The target is a carrier domain-containing protein from Gemmatimonadota.

Target sequence: MSGAHVVLSRAALLSELLAWLNQRFAPDGPSIRADTPLFASGLLDSLRILELIAWTERAIGREIPDAAIRMDNFATPARIAELFATEDRHALR

Starting nanobody, numbered sequentially along the chain: EVQLVESGGGLVQPGGSLRLSCAASGRTSGLNYVGWFRQAPGQEREFVALIKLSTGYSDYSDSAKGRFTISRDNAKNTVYLQMNSLKPEDTGVYFCAANSTRRGIQVYWGQGTQVTVSS

Folding the sequences together gives this model.
């Protein structure tokens, strides 16, 4: 349960996203990695875009800006984490 | 509970137009996005368009761009898909879906409406 204002580093958001994806879509082991193409590989069908948007907004505690709502911004877990984490480059060091 | 009901499908000639409706009922206050998806015979269901209910911002698949328009009427809890310049390859069952984050991640699906584009 997150507060109304949650600050996630890129690494933290990526870790949470990978855990959720592997638990939901890779039950035989954690095969989904940061660079795994989610839709282009056929791993997720395009139906899952609404679920992925919902997960992302819940994880970051805010709405995704309109300019960022595009299918290609959800192409890999790394891209999602890069685009939607709170930008704090010092936290990544 | 949220129920989604699609309507407006039918038989239309190539080049024709149809307007699909997705009416939401029940506890609709938590819905965030609505999408349209379609499934042609023998094919997987595919994304067509989505709309952010709070702002009206929309995005489209490559096959839908320039021909289809998704829109909303929040007062009626209804989302529309205006389909113009229809082609035989647009034939399929069209489903709407809506997401919510109110109590976890929830996605609700309608039952679908048939669109047939044939001469």
């Amino acid at each position: 349960m997150s507060g109304a204002h949650v600050v996630l580093s890129r690494a933290a958001l990526l870790s949470e996203l990978l855990a959720w994806l592997n638990q939901r879509f890779a039950p035989d082991g954690p095969s989904i990695r940061a660079d795994t193409p989610l839709f282009a590989s056929g791993l997720l069908d395009s139906l899952r875009i609404l679920e992925l948007i919902a997960w992302t907004e819940r994880a970051i505690g805010r709405e995704i800006p309109d300019a960022a709502i595009r299918m290609d911004n959800f192409a890999t877990p790394a891209r999602i984490a890069e685009l939607f984490a709170t930008e704090d480059r010092h936290a990544l060091r | 509970e949220v129920q989604l009901v699609e309507s407006g499908g039918g038989l239309v000639q190539p080049g024709g137009s149809l307007r699909l409706s997705c009416a939401a009922s029940g506890r609709t206050s938590g819905l965030n996005y609505v999408g349209w998806f379609r499934q042609a015979p023998g094919q997987e269901r595919e994304f067509v368009a989505l709309i952010k209910l709070s702002t009206g911002y929309s995005d489209y698949s490559d096959s839908a761009k320039g021909r289809f328009t998704i829109s909303r009427d929040n007062a009626k809890n209804t989302v529309y898909l205006q389909m113009n310049s229809l082609k035989p390859e647009d034939t399929g069952v069209y489903f709407c879906a809506a997401n919510s984050t109110r109590r976890g991640i929830q996605v609700y699906w309608g039952q679908g409406t048939q669109v047939t584009v044939s001469s």

Nothing here has been measured in an assay; every structure and every effect on binding is a model's prediction.

## Variant 1: I105L

Does the I105L variant lose or gain affinity relative to the starting design, our first reference? It is predicted to lose affinity.

In the binder's CDR3, I105 rests against the target's W20, E51, A54 and W55. Leucine keeps all of these but E51, and the binder's T101 loses its backbone hydrogen bond to target R58. The two side chains are similar in size and hydrophobicity, so the position of the branch probably matters.

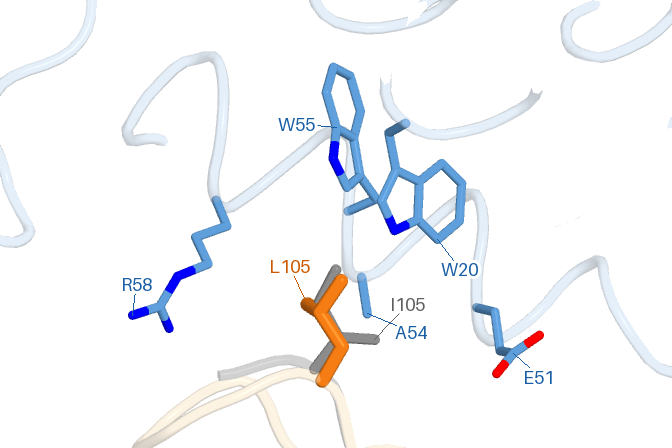
I105L beside target W20, E51, A54, W55 and R58, with the old side chain in gray, the new one in orange and target residues in blue. These views use one predicted model apiece and draw its polar contacts as dashes; the description keeps to bonds found in a majority of the models.

## Variant 2: T55N+I105V

Would T55N+I105V make the binder better? Probably not; it looks worse in the prediction.

In CDR2, asparagine keeps the hydrogen bond that T55 makes to target D66 but no longer packs against it. In CDR3, the shorter valine loses touch with target W20. Either loss could matter, and this pair cannot separate them.

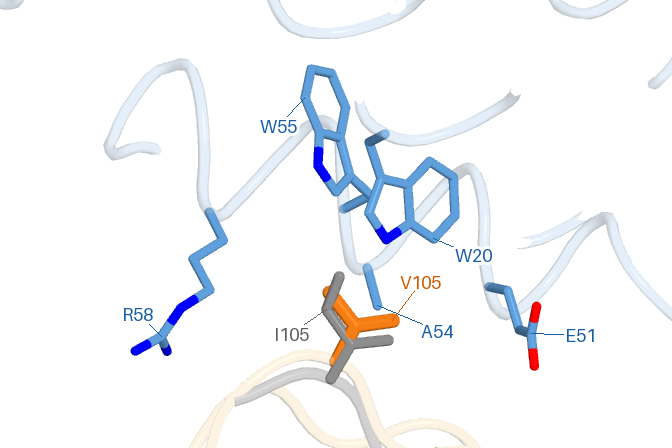
I105V with target W20, E51, A54, W55 and R58.

## Variant 3: S54A

Does S54A turn this into a better or a worse binder? A worse one, according to the model.

The binder's S54, in CDR2, hydrogen-bonds to E63 in a target loop. Alanine lacks the hydroxyl and makes no lasting contact. Since no other contacts change, the missing bond to the carboxylate is the likely cause.

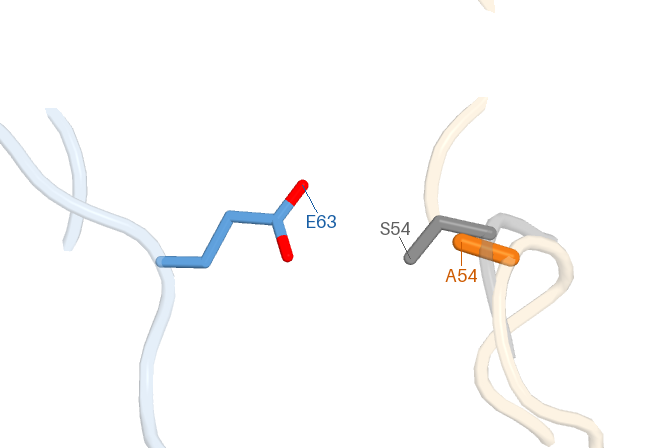
S54A with target E63.

## Variant 4: T55N

Would T55N alone be preferred over the reference for engaging the target? No, the reference is predicted to bind better.

Again the hydrogen bond to target D66 survives while the packing goes. The binder's Y33 also loses its hold on target E57, and its K52 loses a bond to the backbone of target I64. New hydrogen bonds from binder N32 and Y57 apparently do not compensate. Threonine's compact, branched shape may help seat CDR2.

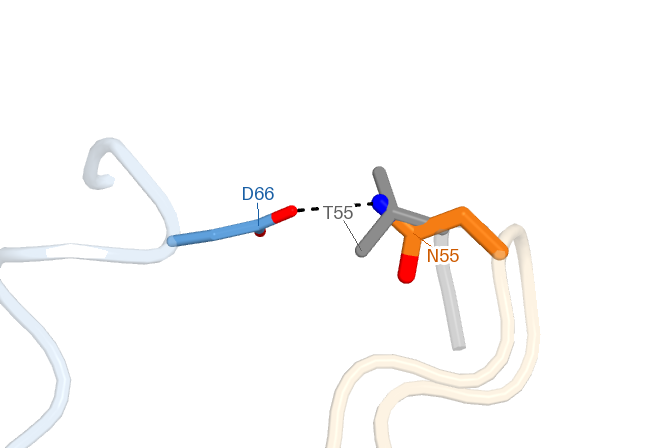
T55N with target D66.

## Variant 5: Y57R+T101S

Does Y57R+T101S gain or lose affinity against the reference? The model predicts neither gain nor loss.

In CDR2, arginine lies against target D66 and I69 as tyrosine does, forming no salt bridge despite its charge. In CDR3, serine preserves the contact with target A54 and the backbone hydrogen bond to target R58. The unchanged contacts fit the outcome, and the starting design remains the reference.

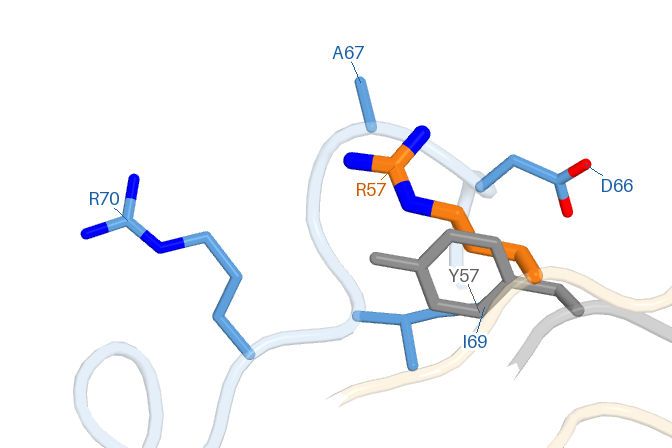
Y57R with target D66, A67, I69 and R70.

## Variant 6: T55N+I105Y

Would T55N+I105Y improve the binder? Probably not; the prediction is far worse.

The model cannot place this variant on the target with confidence, so there are no new contacts to read. T55N alone does less harm, which suggests that tyrosine adds to the damage. Its ring may be too bulky for the spot that I105 occupies beside target W20 and W55.

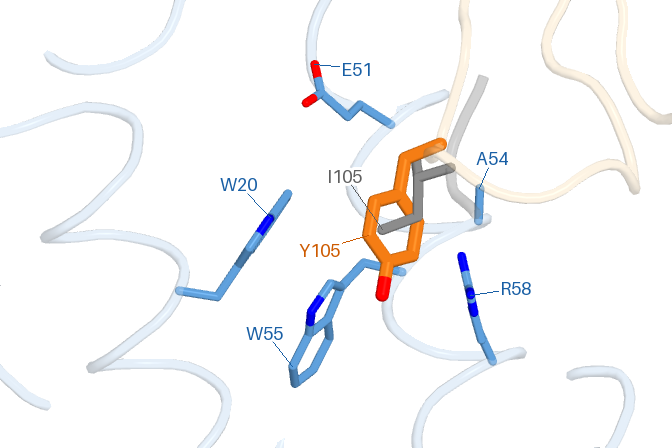
I105Y with target W20, E51, A54, W55 and R58.

## Variant 7: S100V

Is the binder better or worse with S100V? It is predicted to be worse.

The binder's S100, in CDR3, only grazes target A54, and valine finds no stable partner. Its neighbors suffer: N99 stops packing against target L50, and T101 against target A54. Binder K52 also loses target I69. A branched, hydrophobic residue here may shift the loop, so even a position with little direct contact can matter.

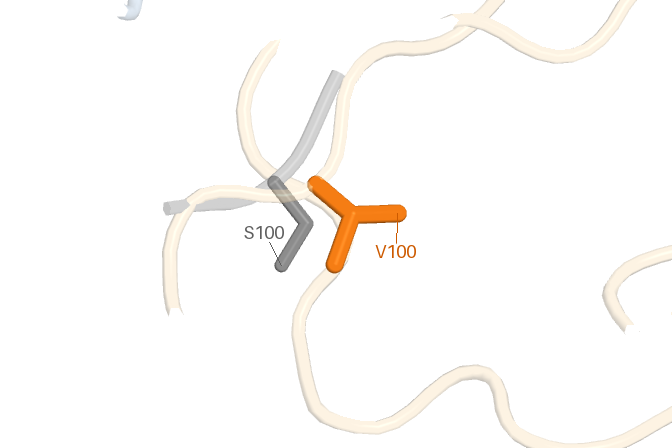
S100V, with no target residue near enough to be drawn.

## Variant 8: G104D

Would G104D engage the target better than the reference does? No, the model favors the reference.

At this CDR3 position, glycine and aspartate alike only brush target R58, and no salt bridge forms. The binder's R103 gains a backbone hydrogen bond to that arginine, but its I105 loses contact with target E51. Glycine may allow a loop shape that aspartate disfavors.

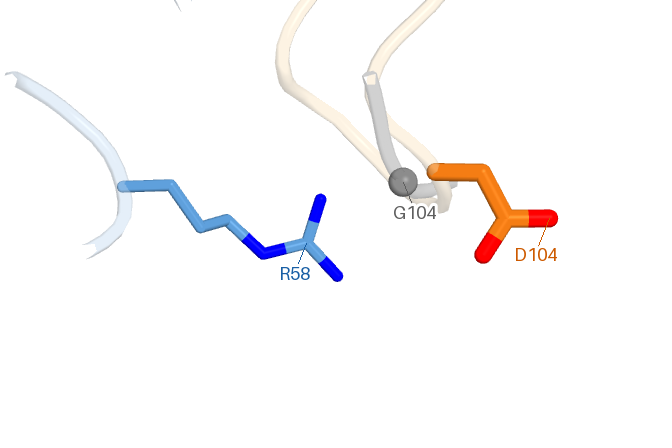
G104D with target R58.

## Variant 9: T55S+N99L

Does affinity rise or fall with T55S+N99L? Predicted affinity falls.

Serine, like asparagine before it, keeps the hydrogen bond to target D66 without threonine's packing. In CDR3, leucine still touches target L50 and A54, but its side chain cannot replace the hydrogen bond from N99 to the L50 backbone. Binder T101 also loses its bond to target R58. Either mutation could be responsible.

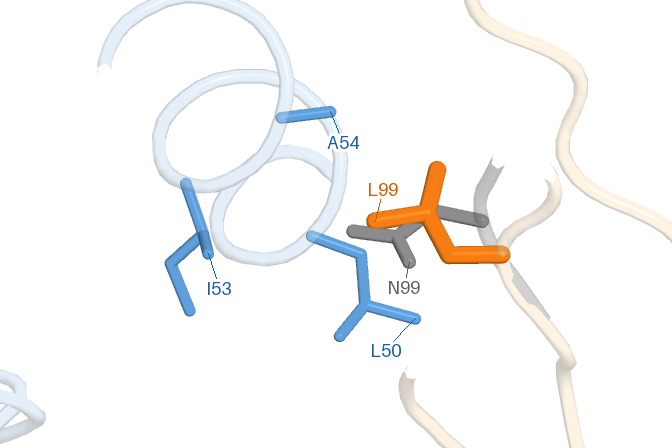
N99L with target L50, I53 and A54.

## Variant 10: D59E

Would D59E make the binder better? Probably, yes; the model prefers it.

The binder's D59, in CDR2, hardly reaches target I69, R70 and M71. Glutamate carries the same charge on a chain one methylene longer and settles against I69, so added reach is the likely benefit. D59E is carried forward in the new reference.

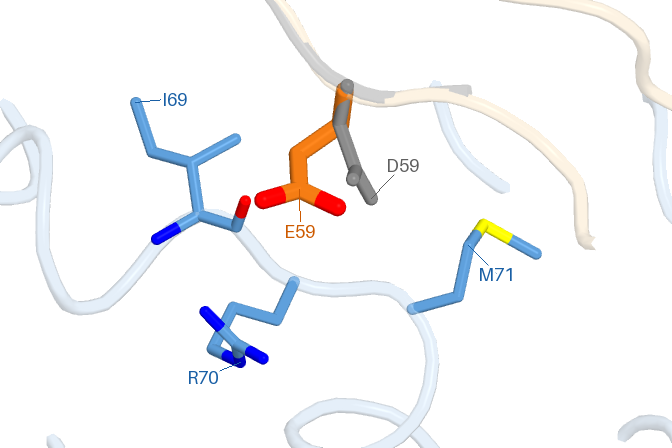
D59E with target I69, R70 and M71.

## Variant 11: N99L

Does N99L alone turn the new reference into a better or a worse binder? A far worse one, the model predicts.

Leucine gives up both the hydrogen bond and the packing with target L50, keeping only A54. The binder's E59, T101 and I105 also lose contacts with target I69, R58 and E51, respectively. Both variants containing N99L fare badly, which suggests that the asparagine amide anchors CDR3 to the target helix.

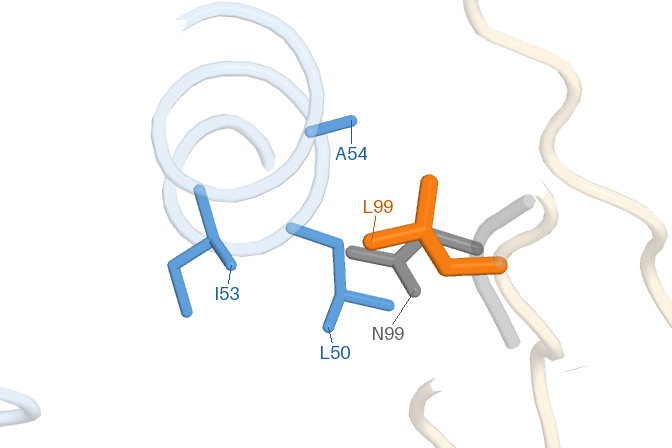
N99L with target L50, I53 and A54.

## Variant 12: N32R

Would the N32R variant be preferred over the reference? Yes, it is predicted to bind better.

In CDR1, N32 makes only glancing contact with target E57. Arginine is longer and positively charged, and it forms a salt bridge with that glutamate while the other contacts hold. This pairing probably explains the gain. The reference now carries N32R+D59E.

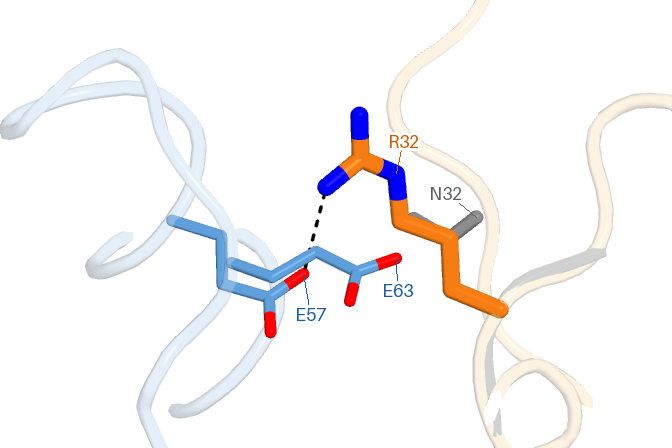
N32R with target E57 and E63.

## Variant 13: S54P+T55Y

Does S54P+T55Y lose or gain affinity relative to the reference? It is predicted to lose a great deal.

Neither new CDR2 residue holds on to the target, so the hydrogen bonds from these positions to target E63 and D66 vanish. Binder K52 and E59 also come away from target I69, and a new salt bridge from binder R32 to target E63 does not rescue the variant. Proline's rigidity, tyrosine's bulk or both may disrupt a turn that suits small hydroxyl side chains.

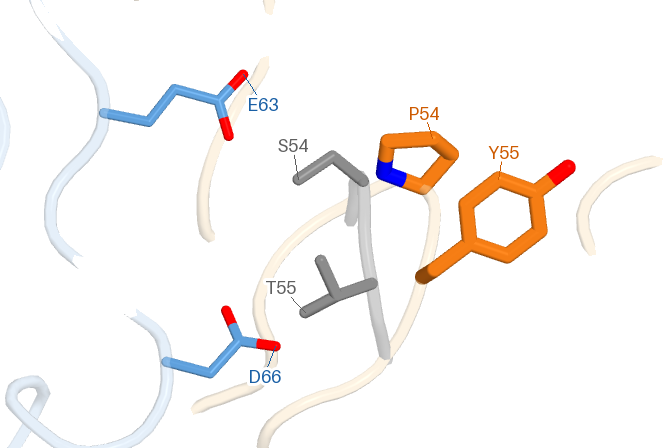
S54P+T55Y with target E63 and D66.

## Variant 14: R32Y

Would R32Y improve the binder? Probably not; it looks far worse in the model.

Tyrosine is large but uncharged, and the salt bridge to target E57 dwindles to a faint contact. Binder E59 also loses its packing against target I69. Arginine's advantage therefore seems to come from charge more than from size.

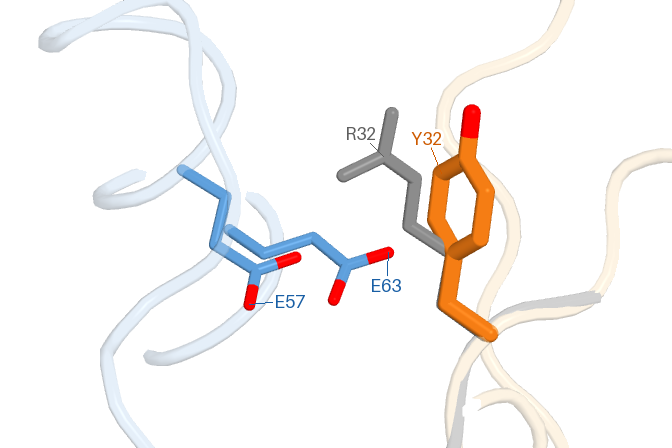
R32Y with target E57 and E63.

## Variant 15: Y57T+E59Y

Does Y57T+E59Y give a better or a worse binder? A better one, by prediction.

Both mutations lie in CDR2. Threonine at 57 gives up target I69 but stays against target D66 and adds a hydrogen bond to it. At 59, the reference's glutamate touches target I69 and R70, and tyrosine extends that coverage to M71. A broad ring plausibly suits these largely nonpolar side-chain surfaces, although neither mutation can be credited alone. Both join the reference.

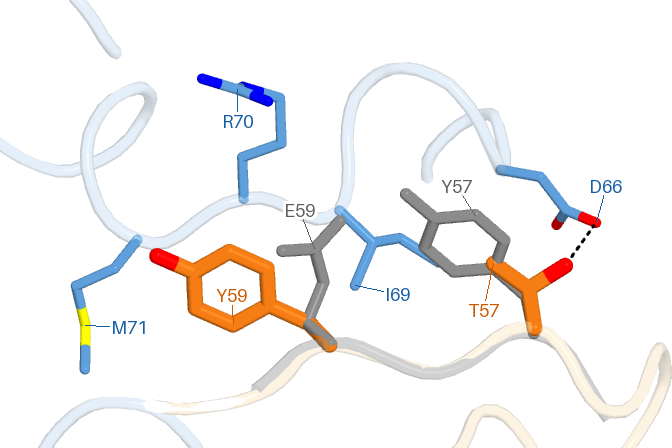
Y57T+E59Y with target D66, I69, R70 and M71.

## Variant 16: R32P

Would R32P be preferred over the reference for engaging the target? No, the reference is expected to bind far better.

Proline removes the salt bridge to target E57. Elsewhere, binder S54 loses its hydrogen bond to target E63, and binder N99 and T101 lose packing against target L50 and R58. As with R32Y, the missing charge is a likely cause, and a constrained CDR1 backbone may add to it.

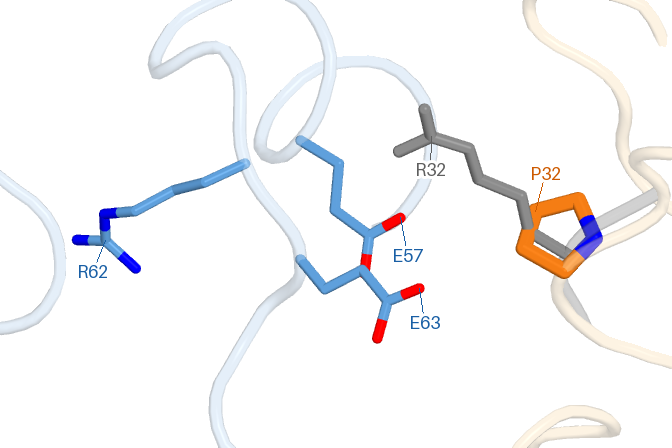
R32P with target E57, R62 and E63.

## What this target wants

The best design is variant 15, which carries N32R+Y57T+D59Y relative to the start. It is predicted to bind far better than the starting nanobody, and its interface is modelled with confidence.

Final sequence: EVQLVESGGGLVQPGGSLRLSCAASGRTSGLRYVGWFRQAPGQEREFVALIKLSTGTSYYSDSAKGRFTISRDNAKNTVYLQMNSLKPEDTGVYFCAANSTRRGIQVYWGQGTQVTVSS

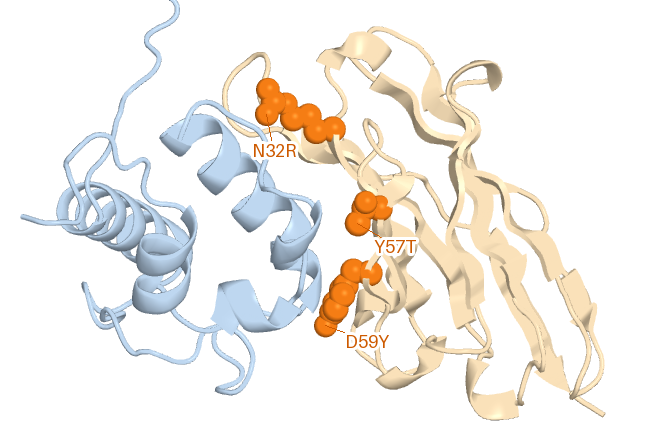
The whole final complex, with the target in pale blue, the binder in pale orange and the side chains of N32R+Y57T+D59Y as orange spheres.

The predictions favor a binder that meets the target's acidic residues with positive charges and small hydroxyl groups. Binder R32 pairs with target E57, and binder K52 with target E63 and D66. The binder's S54 hydrogen-bonds to target E63, and its T55 and T57 to target D66. Alongside T57, an aromatic residue at binder position 59 is favored for covering target I69, R70 and M71.

Against the target's helices, the predictions favor keeping CDR3 as it starts: N99 for its bond to the target L50 backbone, I105 for its fit beside target W20 and W55, and small residues at 100 and 104. The binder's Y33, F37, R45, F47, V107 and W109 supply further packing, much of it on target L47, I49, L50 and I53, though no variant tests them.

The predictions argue against removing the charge at binder position 32, the hydroxyl at 54 or the amide at 99. They also disfavor every replacement tried for the binder's T55 and I105, alone or in a pair, even when the chemistry looks conservative.